Target, a bAvd-like domain-containing protein from Pseudomonadota (possibly one domain of it): MALHTDTEIYKATYSLAQLVTQLVAGMPRNYKADFGAELRKRCMGLVMRVYEANTAADRVDVLRSMRQEVEAVNLCLRLSVDLKLISRGQYGRAIAITESIGKQATGWQKQSERALDAGLSRQPGQRAFESGRAAGPQAHRQAQKGYRRQSSE

Starting design, a 67-residue minibinder: SDAEEARINSLMAQADETYEKFLNVLKGHIDAQEEQGVLPEAEFNGYFSKALALFERIKELAALLAQ

Predicted structure:
Amino acid sequence: MALHTDTEIYKATYSLAQLVTQLVAGMPRNYKADFGAELRKRCMGLVMRVYEANTAADRVDVLRSMRQEVEAVNLCLRLSVDLKLISRGQYGRAIAITESIGKQATGWQKQSERALDAGLSRQPGQRAFESGRAAGPQAHRQAQKGYRRQSSE
Amino acid sequence: SDAEEARINSLMAQADETYEKFLNVLKGHIDAQEEQGVLPEAEFNGYFSKALALFERIKELAALLAQ
């Protein structure tokens, strides 16, 4: 079911965010506050892309952006190991997770493209992800998605 | 200065706590997904926005200290 796919990519982004928190904790203080904060911010961004894709009326563009953002994280991780901020073993563990995220995002994007080509749209959450709500070649009336905004404070 | 470094360390501790709360909301959603429940969006987005703001403030102060 679609929710199981969503759960696996959420698990991967969660695992990356937790690992990166540990990696940043081991960095020299000067790097924690600038480079480390940026890296953690980018990992949060991947989680938010999964959320956005779940609520989007047309998730293809969201997933394409997410794949680009995974590559940006890959570059930050490569810089981390090149600057000796993390070990090669730590780098290998982090890249294994980002590769998993990238593969899942790509598969999800291709599934969504096939649904659009067949005239089907993937409902944004087959249940009420309120609305932020949102998916296919159509207008997502609701919501939402964006910040849901008006319906919640 | 020592006061500015202490302020950055305090903000980093706050960011660590807020970031962990953000991830805990996600973890709860992952663990409860067999119920097919709705992500608690107000908490999720709230912790995200707070952590983002803390990280940006930390980066600004760190840049000033690096001068």
């Amino acid at each position: 079911m679609a929710l199981h796919t969503d759960t696996e990519i959420y698990k991967a982004t969660y695992s990356l965010a937790q690992l990166v928190t540990q990696l940043v904790a081991g960095m020299p203080r000067n790097y924690k506050a600038d480079f480390g904060a940026e890296l953690r911010k980018r990992c949060m961004g991947l989680v938010m892309r999964v959320y956005e894709a779940n609520t989007a009326a047309d998730r293809v563009d969201v997933l394409r952006s997410m794949r680009q953002e995974v590559e940006a994280v890959n570059l930050c991780l490569r810089l981390s190991v090149d600057l000796k901020l993390i070990s090669r073993g730590q780098y290998g563990r982090a890249i294994a997770i980002t590769e998993s995220i990238g593969k899942q995002a790509t598969g999800w994007q291709k599934q969504s493209e096939r649904a659009l080509d067949a005239g089907l749209s993937r409902q944004p959450g087959q249940r009420a992800f309120e609305s932020g709500r949102a998916a296919g070649p159509q207008a997502h009336r609701q919501a939402q998605k964006g910040y849901r905004r008006q319906s919640s404070e | 200065s020592d006061a500015e470094e202490a302020r950055i360390n305090s903000l980093m501790a706050q960011a660590d706590e807020t970031y962990e709360k953000f991830l805990n909301v996600l973890k709860g959603h992952i663990d409860a997904q067999e119920e097919q429940g709705v992500l608690p969006e107000a908490e999720f987005n709230g912790y995200f926005s707070k952590a983002l703001a803390l990280f940006e403030r930390i980066k600004e102060l760190a840049a000033l200290l690096a001068q």

The site was a helical face of the target, with a hydrophobic stretch (Tyr10, Tyr14, Ala17, Met44, Val47, Met48, Tyr51) beside a more charged one (Lys32 to Lys41). The starting design laid two helices across it, and its Asp16, Glu56 and Lys59 formed salt bridges with target Arg40, Lys41 and Glu38, respectively. Nothing was measured; all structures and outcomes were computed predictions. Each step applied one or more replacements to the running best, initially the starting design.

In step 1, F48K appeared to impair predicted binding. Phe48, on the binder's second helix, had rested against target Met44 and Met48, and the variant could not be placed on the target with confidence. Methionines make good partners for an aromatic ring but offer nothing to a charged amine, which probably explained the loss.

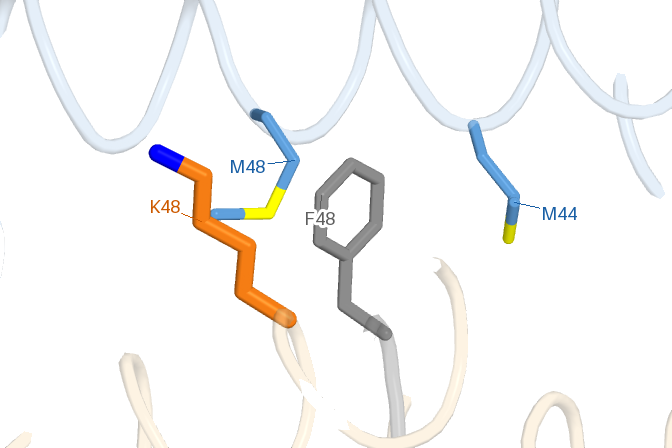
F48K overlaid on the earlier pose near target Met44 and Met48, with the old side chain gray, the new one orange and target residues blue. These views use one predicted model apiece and draw its polar contacts as dashes; a bond that most other predictions lack is treated as absent in the text.

In step 2, Y19T+A62M was compared with the running best, and its predicted binding was judged about equivalent. On the binder's first helix, Tyr19 had packed against target Ala17, Arg40 and Met44, whereas the smaller Thr19 only grazed Thr21, Arg40 and Met44. Near the end of the second helix, Met62 kept alanine's contact with target Ala33 and also reached Asn30. The pose moved, separating binder Phe55 from target Met44 and binder Glu56 and Lys59 from target Glu38. Gains and losses may have cancelled, and the pair was not kept.

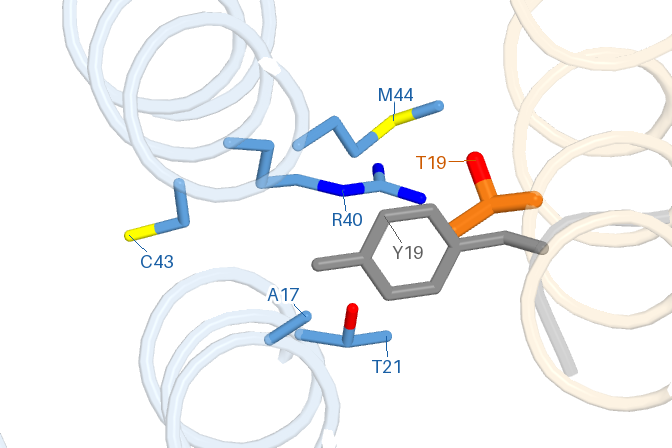
Y19T with target Ala17, Thr21, Arg40, Cys43 and Met44.

With F22Y+L26M in place (step 3), predicted binding was much weaker than for the running best. Both positions lay mid-way along the binder's first helix, Phe22 against target Met44, Val47 and Met48, and Leu26 against target Tyr10, Tyr14 and Val47. No reliable pose emerged. A hydroxyl buried among nonpolar groups or a more flexible side chain at position 26 could each have been costly.

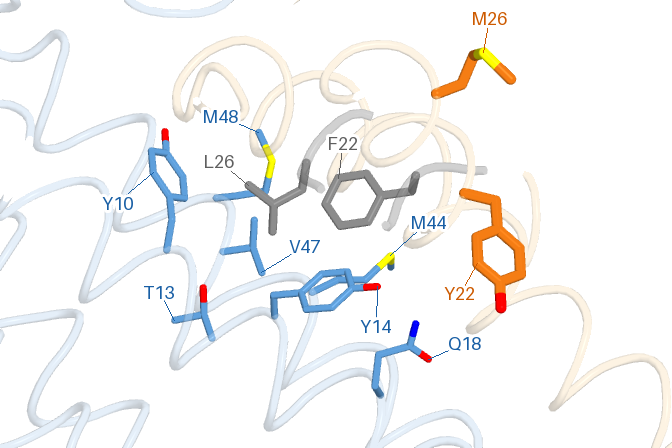
F22Y+L26M overlaid on the earlier pose, with target Tyr10, Tyr14, Met44, Val47 and Met48.

The L23I+E41D change (step 4) was predicted to hurt binding and left the pose uncertain. Binder Leu23 had contacted target Tyr14, Ala17 and Gln18, while binder Glu41, early in the second helix, had hydrogen-bonded to target Tyr51. Isoleucine branches closer to the backbone than leucine, and aspartate is shorter than glutamate, so either might have missed its partners.

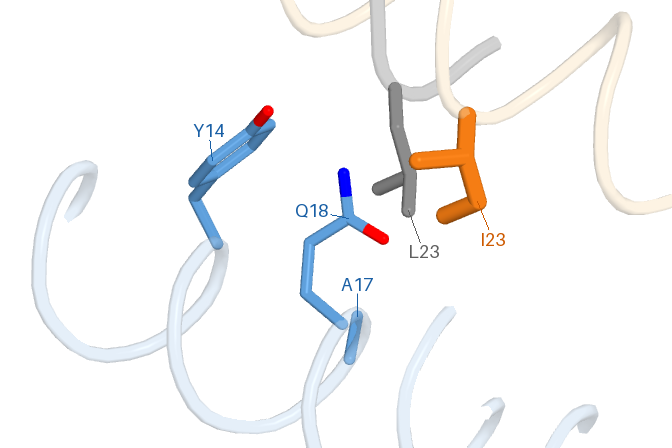
L23I overlaid on the earlier pose, with target Tyr14, Ala17 and Gln18.

In step 5, the binder was altered by E5K+M12I, and its modelled grip on the target loosened. Early in the first helix, binder Glu5 had only brushed target Arg29, and binder Met12 had lain against target Lys32 and Ala33. The variant had no dependable placement. Lysine may have been repelled by the arginine, or isoleucine may have lacked methionine's reach.

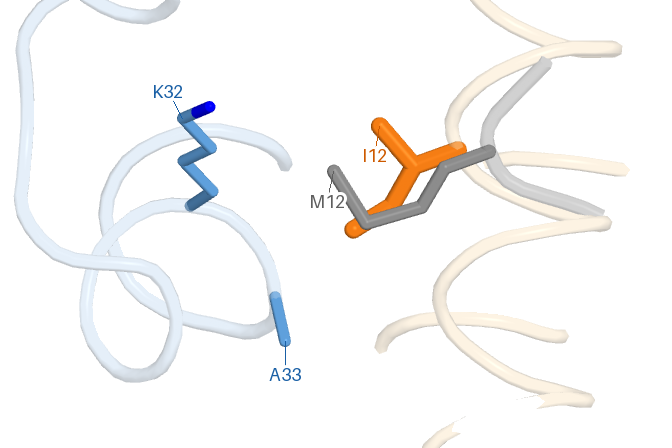
M12I with target Lys32 and Ala33.

Predicted binding after M12Y+F55W (step 6) was far worse than that of the running best, with no well-defined complex. Binder Met12 had covered target Lys32 and Ala33, and binder Phe55, on the second helix, had fitted against target Ala37, Arg40, Lys41 and Met44. Both replacements added rigid bulk, so crowding at one or both positions was plausible.

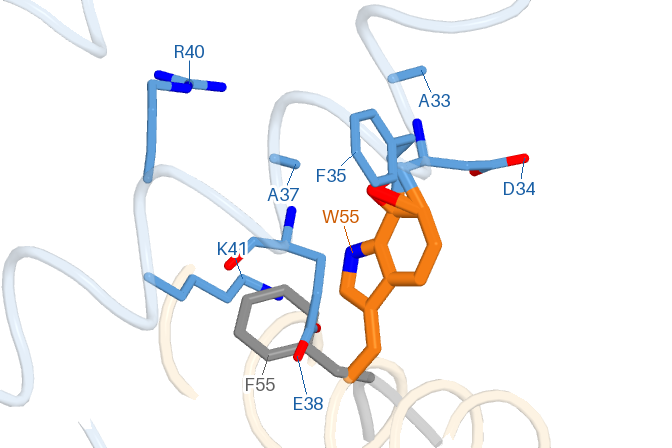
F55W with target Ala33, Ala37, Glu38, Arg40 and Lys41.

In step 7, L26V+K27Q appeared to impair predicted binding, and the pose was unresolved. Binder Leu26 and Lys27 had both leaned on target Tyr14, the leucine also meeting Tyr10 and Val47. Valine is shorter and less favorable in a helix, and glutamine lacks the long, positively tipped chain that can suit an aromatic ring. Either difference could have mattered.

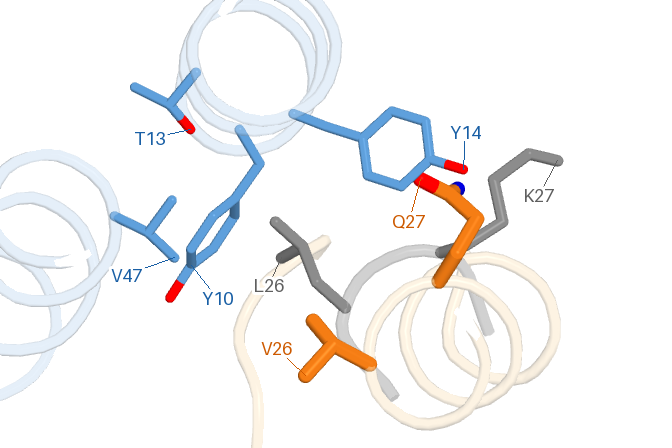
L26V+K27Q overlaid on the earlier pose, with target Tyr10, Thr13, Tyr14 and Val47.

In step 8, L26R+Q33Y was assessed against the running best, and its predicted binding was judged far worse. Binder Gln33, late in the first helix, had hydrogen-bonded to target Thr7. No trustworthy pose showed what replaced that bond. Tyrosine may have been unable to reproduce it, while arginine would have brought a charge into the hydrophobic space between target Tyr10, Tyr14 and Val47.

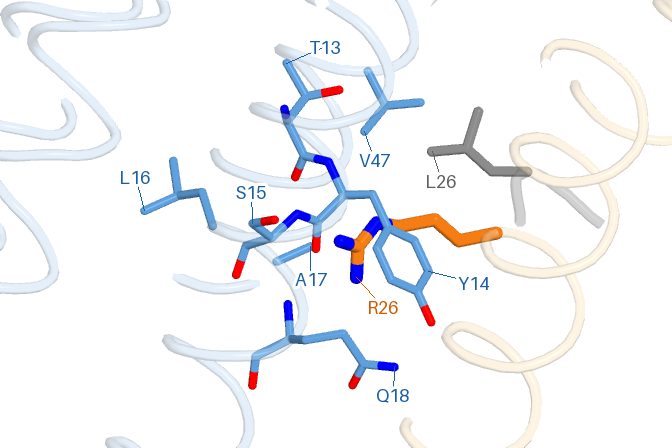
L26R overlaid on the earlier pose, with target Thr13, Tyr14, Ala17, Gln18 and Val47.

With L23W+F48L in place (step 9), predicted binding was much weaker than for the running best, and the binder's position was uncertain. Tryptophan may have been too large for the space binder Leu23 had filled beside target Tyr14, Ala17 and Gln18. Leucine at binder position 48, like the earlier lysine, removed the ring from target Met44 and Met48. The two effects could not be separated.

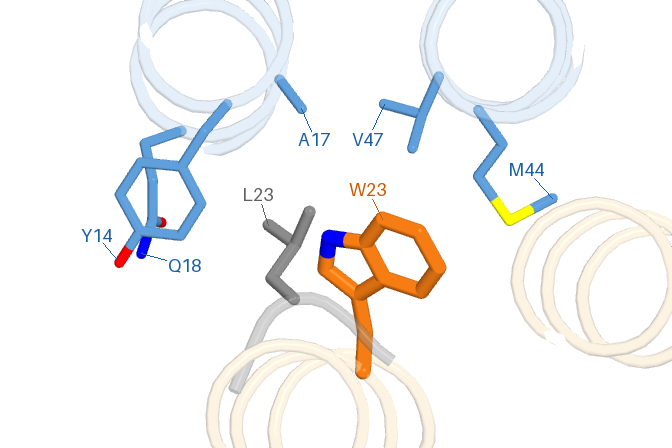
L23W overlaid on the earlier pose, with target Tyr14, Ala17, Gln18, Met44 and Val47.

The Y19D+L26N change (step 10) hurt predicted binding and yielded no credible pose. Short polar side chains replaced the binder ring that had lain on target Ala17, Arg40 and Met44 and the leucine that had met target Tyr10, Tyr14 and Val47. The likely costs were lost packing and the removal of polar groups from water.

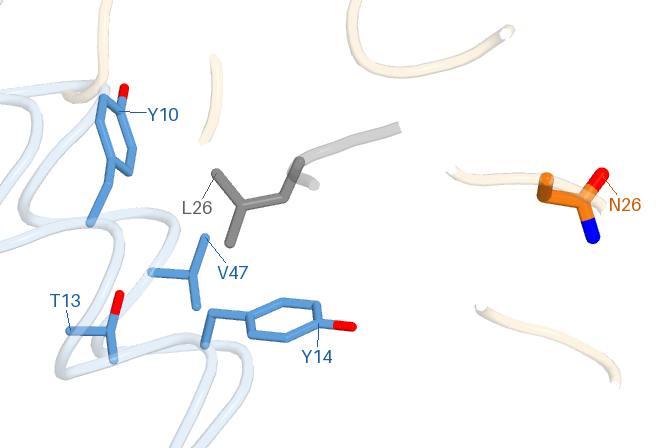
L26N overlaid on the earlier pose, with target Tyr10, Thr13, Tyr14 and Val47.

In step 11, the binder was altered by L23P, and its predicted grip loosened greatly, leaving no settled pose. Proline cannot donate a backbone hydrogen bond and probably distorted the middle of the first helix. Like isoleucine and tryptophan, it also differed in shape from the leucine that had fitted against target Tyr14, Ala17 and Gln18.

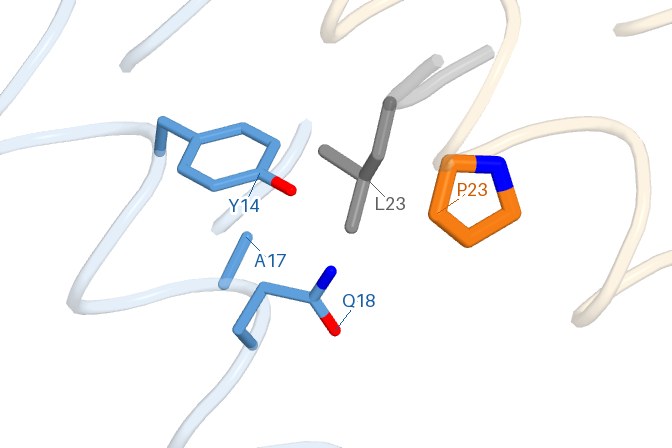
L23P overlaid on the earlier pose, with target Tyr14, Ala17 and Gln18.

Predicted binding after Y19D+F48K (step 12) was worse than that of the running best, and the pose was again doubtful. Charges replaced a ring on each binder helix, both of which had touched target Met44. F48K had been unfavorable alone, so the aspartate's share was unclear, although any attraction to target Arg40 evidently did not rescue the pair.

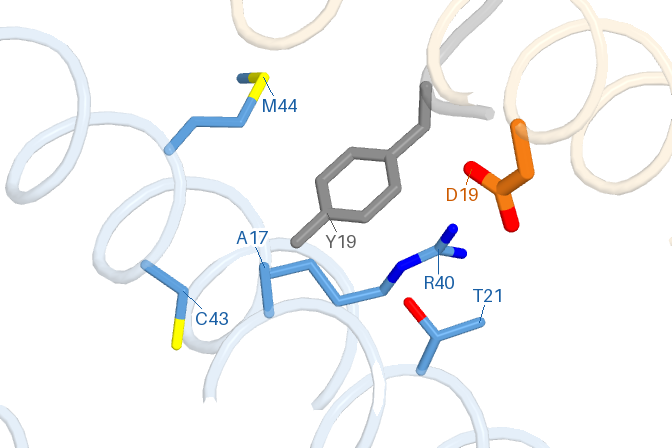
Y19D overlaid on the earlier pose, with target Ala17, Thr21, Arg40, Cys43 and Met44.

In step 13, N9D appeared to improve predicted binding greatly. Early in the binder's first helix, Asn9 had made only glancing contact with target Arg29, whereas the similarly sized but negative Asp9 formed a salt bridge with it. The pose also shifted. Binder Tyr19 gained a hydrogen bond to the backbone of target Ala17 and contact with Thr21, and binder His29 gained a hydrogen bond to target Tyr51. Binder Leu39 and Glu41 lost their interactions with that tyrosine, and binder Gln33 stopped packing on target Thr7. The new charge pair may have anchored a better overall fit. This variant became the running best.

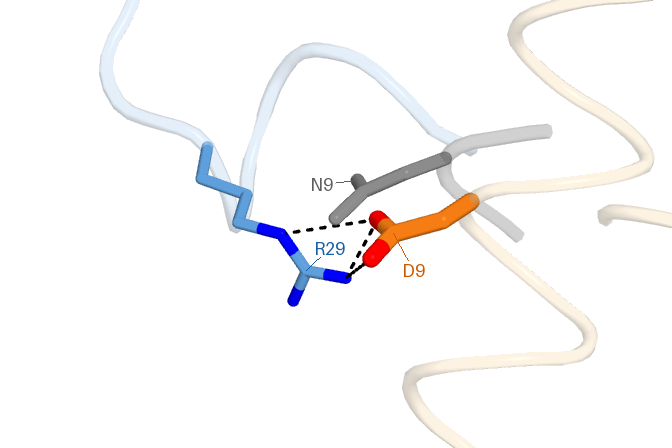
N9D with target Arg29.

In step 14, Y19R+K27Q was compared with the new running best, and its predicted binding was judged far worse. No pose could be assigned with confidence. Arginine removed the binder ring that had hydrogen-bonded to target Ala17 and packed against Thr21, Arg40 and Met44, and it may have been repelled by Arg40. The loss of binder Lys27 from target Tyr14 could also have contributed.

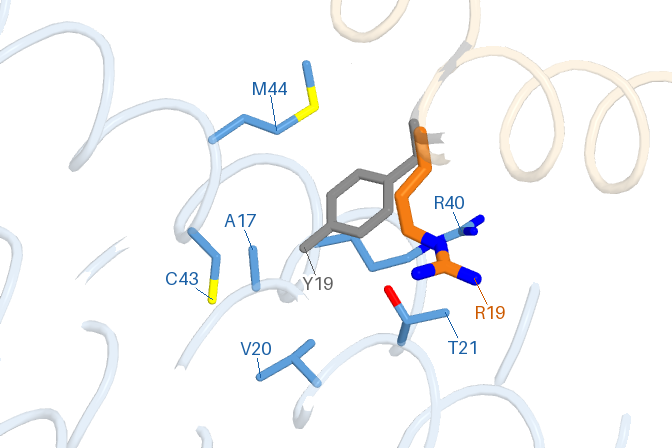
Y19R overlaid on the earlier pose, with target Ala17, Thr21, Arg40 and Met44.

With F22L in place (step 15), predicted binding was much weaker than for the running best, and the pose was unreliable. Leucine preserved hydrophobicity but presumably could not cover target Met44, Val47 and Met48 as binder Phe22 had. Together with the earlier tyrosine-containing variant, this suggested a preference for a flat, wholly nonpolar ring.

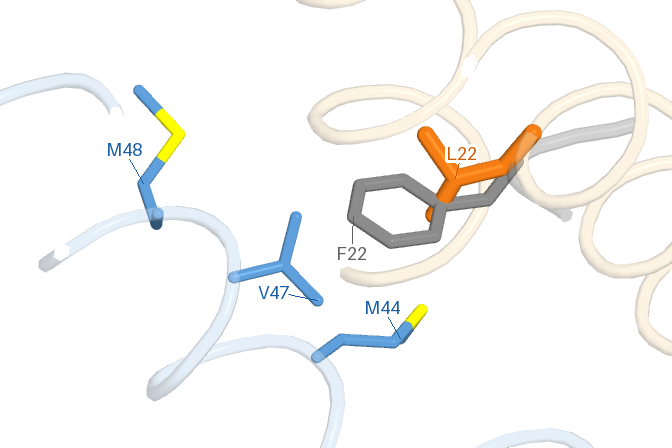
F22L with target Met44, Val47 and Met48.

The A15L+A62E change (step 16) was predicted to be roughly neutral for binding. Binder position 15 stayed marginal, with alanine grazing target Arg40 and leucine grazing Ala37. Binder Ala62 had scarcely reached target Lys41 in this pose, whereas Glu62 formed a salt bridge with it and packed on Ala37, but also approached the like-charged Glu38. Attraction and repulsion may have balanced. Smaller contacts were also traded, with binder Gln33 gaining target Thr5 and Thr7 while binder Tyr19 and Leu23 lost packing on target Ala17. The pair was not kept.

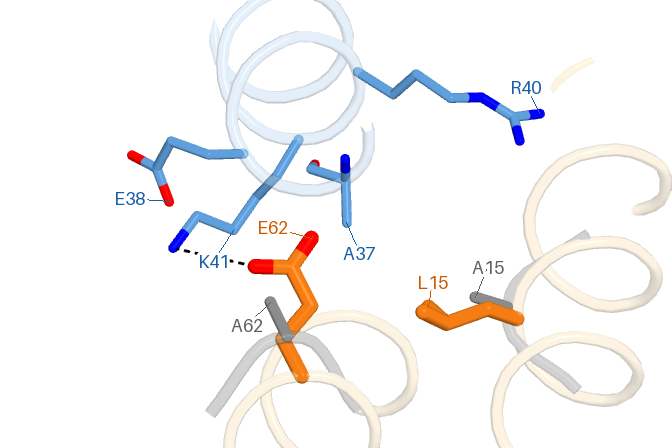
A15L+A62E with target Ala37, Glu38, Arg40 and Lys41.

In step 17, the binder was altered by Y19E, and its predicted grip loosened sharply, with no convincing pose. Glutamate could neither match tyrosine's packing on target Ala17, Thr21, Arg40 and Met44 nor donate its hydrogen bond to the Ala17 backbone. Since variants with aspartate or arginine had also fared poorly and the one with threonine had not, this binder position seemed to tolerate charge badly.

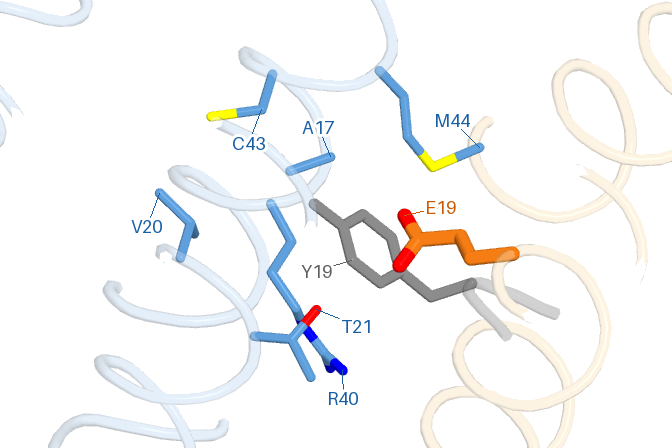
Y19E overlaid on the earlier pose, with target Ala17, Thr21, Arg40 and Met44.

Predicted binding after N45Q+I58F (step 18) was better than that of the running best. On the binder's second helix, Asn45 had made no consistent contact, and Gln45 only skimmed target Thr55. Binder Ile58 had touched target Met44, whereas Phe58 spread across Ala37, Arg40, Lys41 and Met44, the patch that binder Phe55 had occupied in the starting pose. Binder Tyr19 lost contact with target Thr21. A ring lying on methionine and the nonpolar stems of arginine and lysine was a plausible source of the gain, although neither replacement was tested alone. Both were kept.

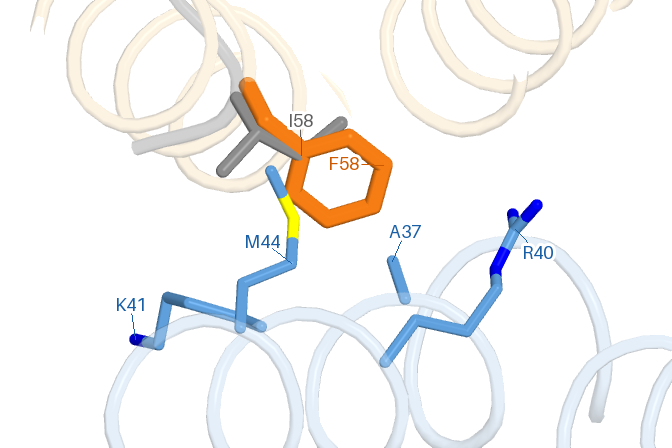
I58F with target Ala37, Arg40, Lys41 and Met44.

The overall best design, N9D+N45Q+I58F, had a confidently modelled interface and was predicted to bind far better than the starting design.

Its sequence: SDAEEARIDSLMAQADETYEKFLNVLKGHIDAQEEQGVLPEAEFQGYFSKALALFERFKELAALLAQ

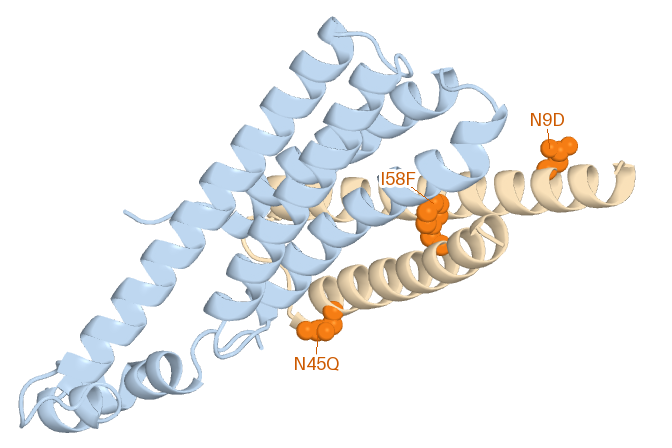
The whole final complex, with the target pale blue, the binder pale orange and side chains that differ from the start shown as orange spheres.

The predictions favored a hydrophobic, largely aromatic binder face on target Met44, Val47 and Met48, with acidic residues meeting basic ones around it. The clearest single-replacement evidence supported aspartate at binder position 9 opposite target Arg29, phenylalanine at 22 and 48, uncharged tyrosine at 19, and an unbroken helix at Leu23. Phenylalanine at binder position 58 and leucine at 26 were also favored, but only on evidence from paired replacements. In the final model, binder Met12, Lys27, Ile30, Phe44 and Phe55 added packing, binder His29 hydrogen-bonded to target Tyr51, and binder Asp16 and Glu34 paired with target Arg40 and Lys11. Binder positions 15 and 62 seemed more permissive.

The predictions disfavored charge at binder positions 19 and 48, proline within the first helix, and even modest changes to Phe22. Pairs that reshaped Met12, Leu23, Leu26 or Phe55 also fared poorly. An added salt bridge looked most promising where, as at target Arg29, it met no nearby like charge and displaced no hydrophobic side chain.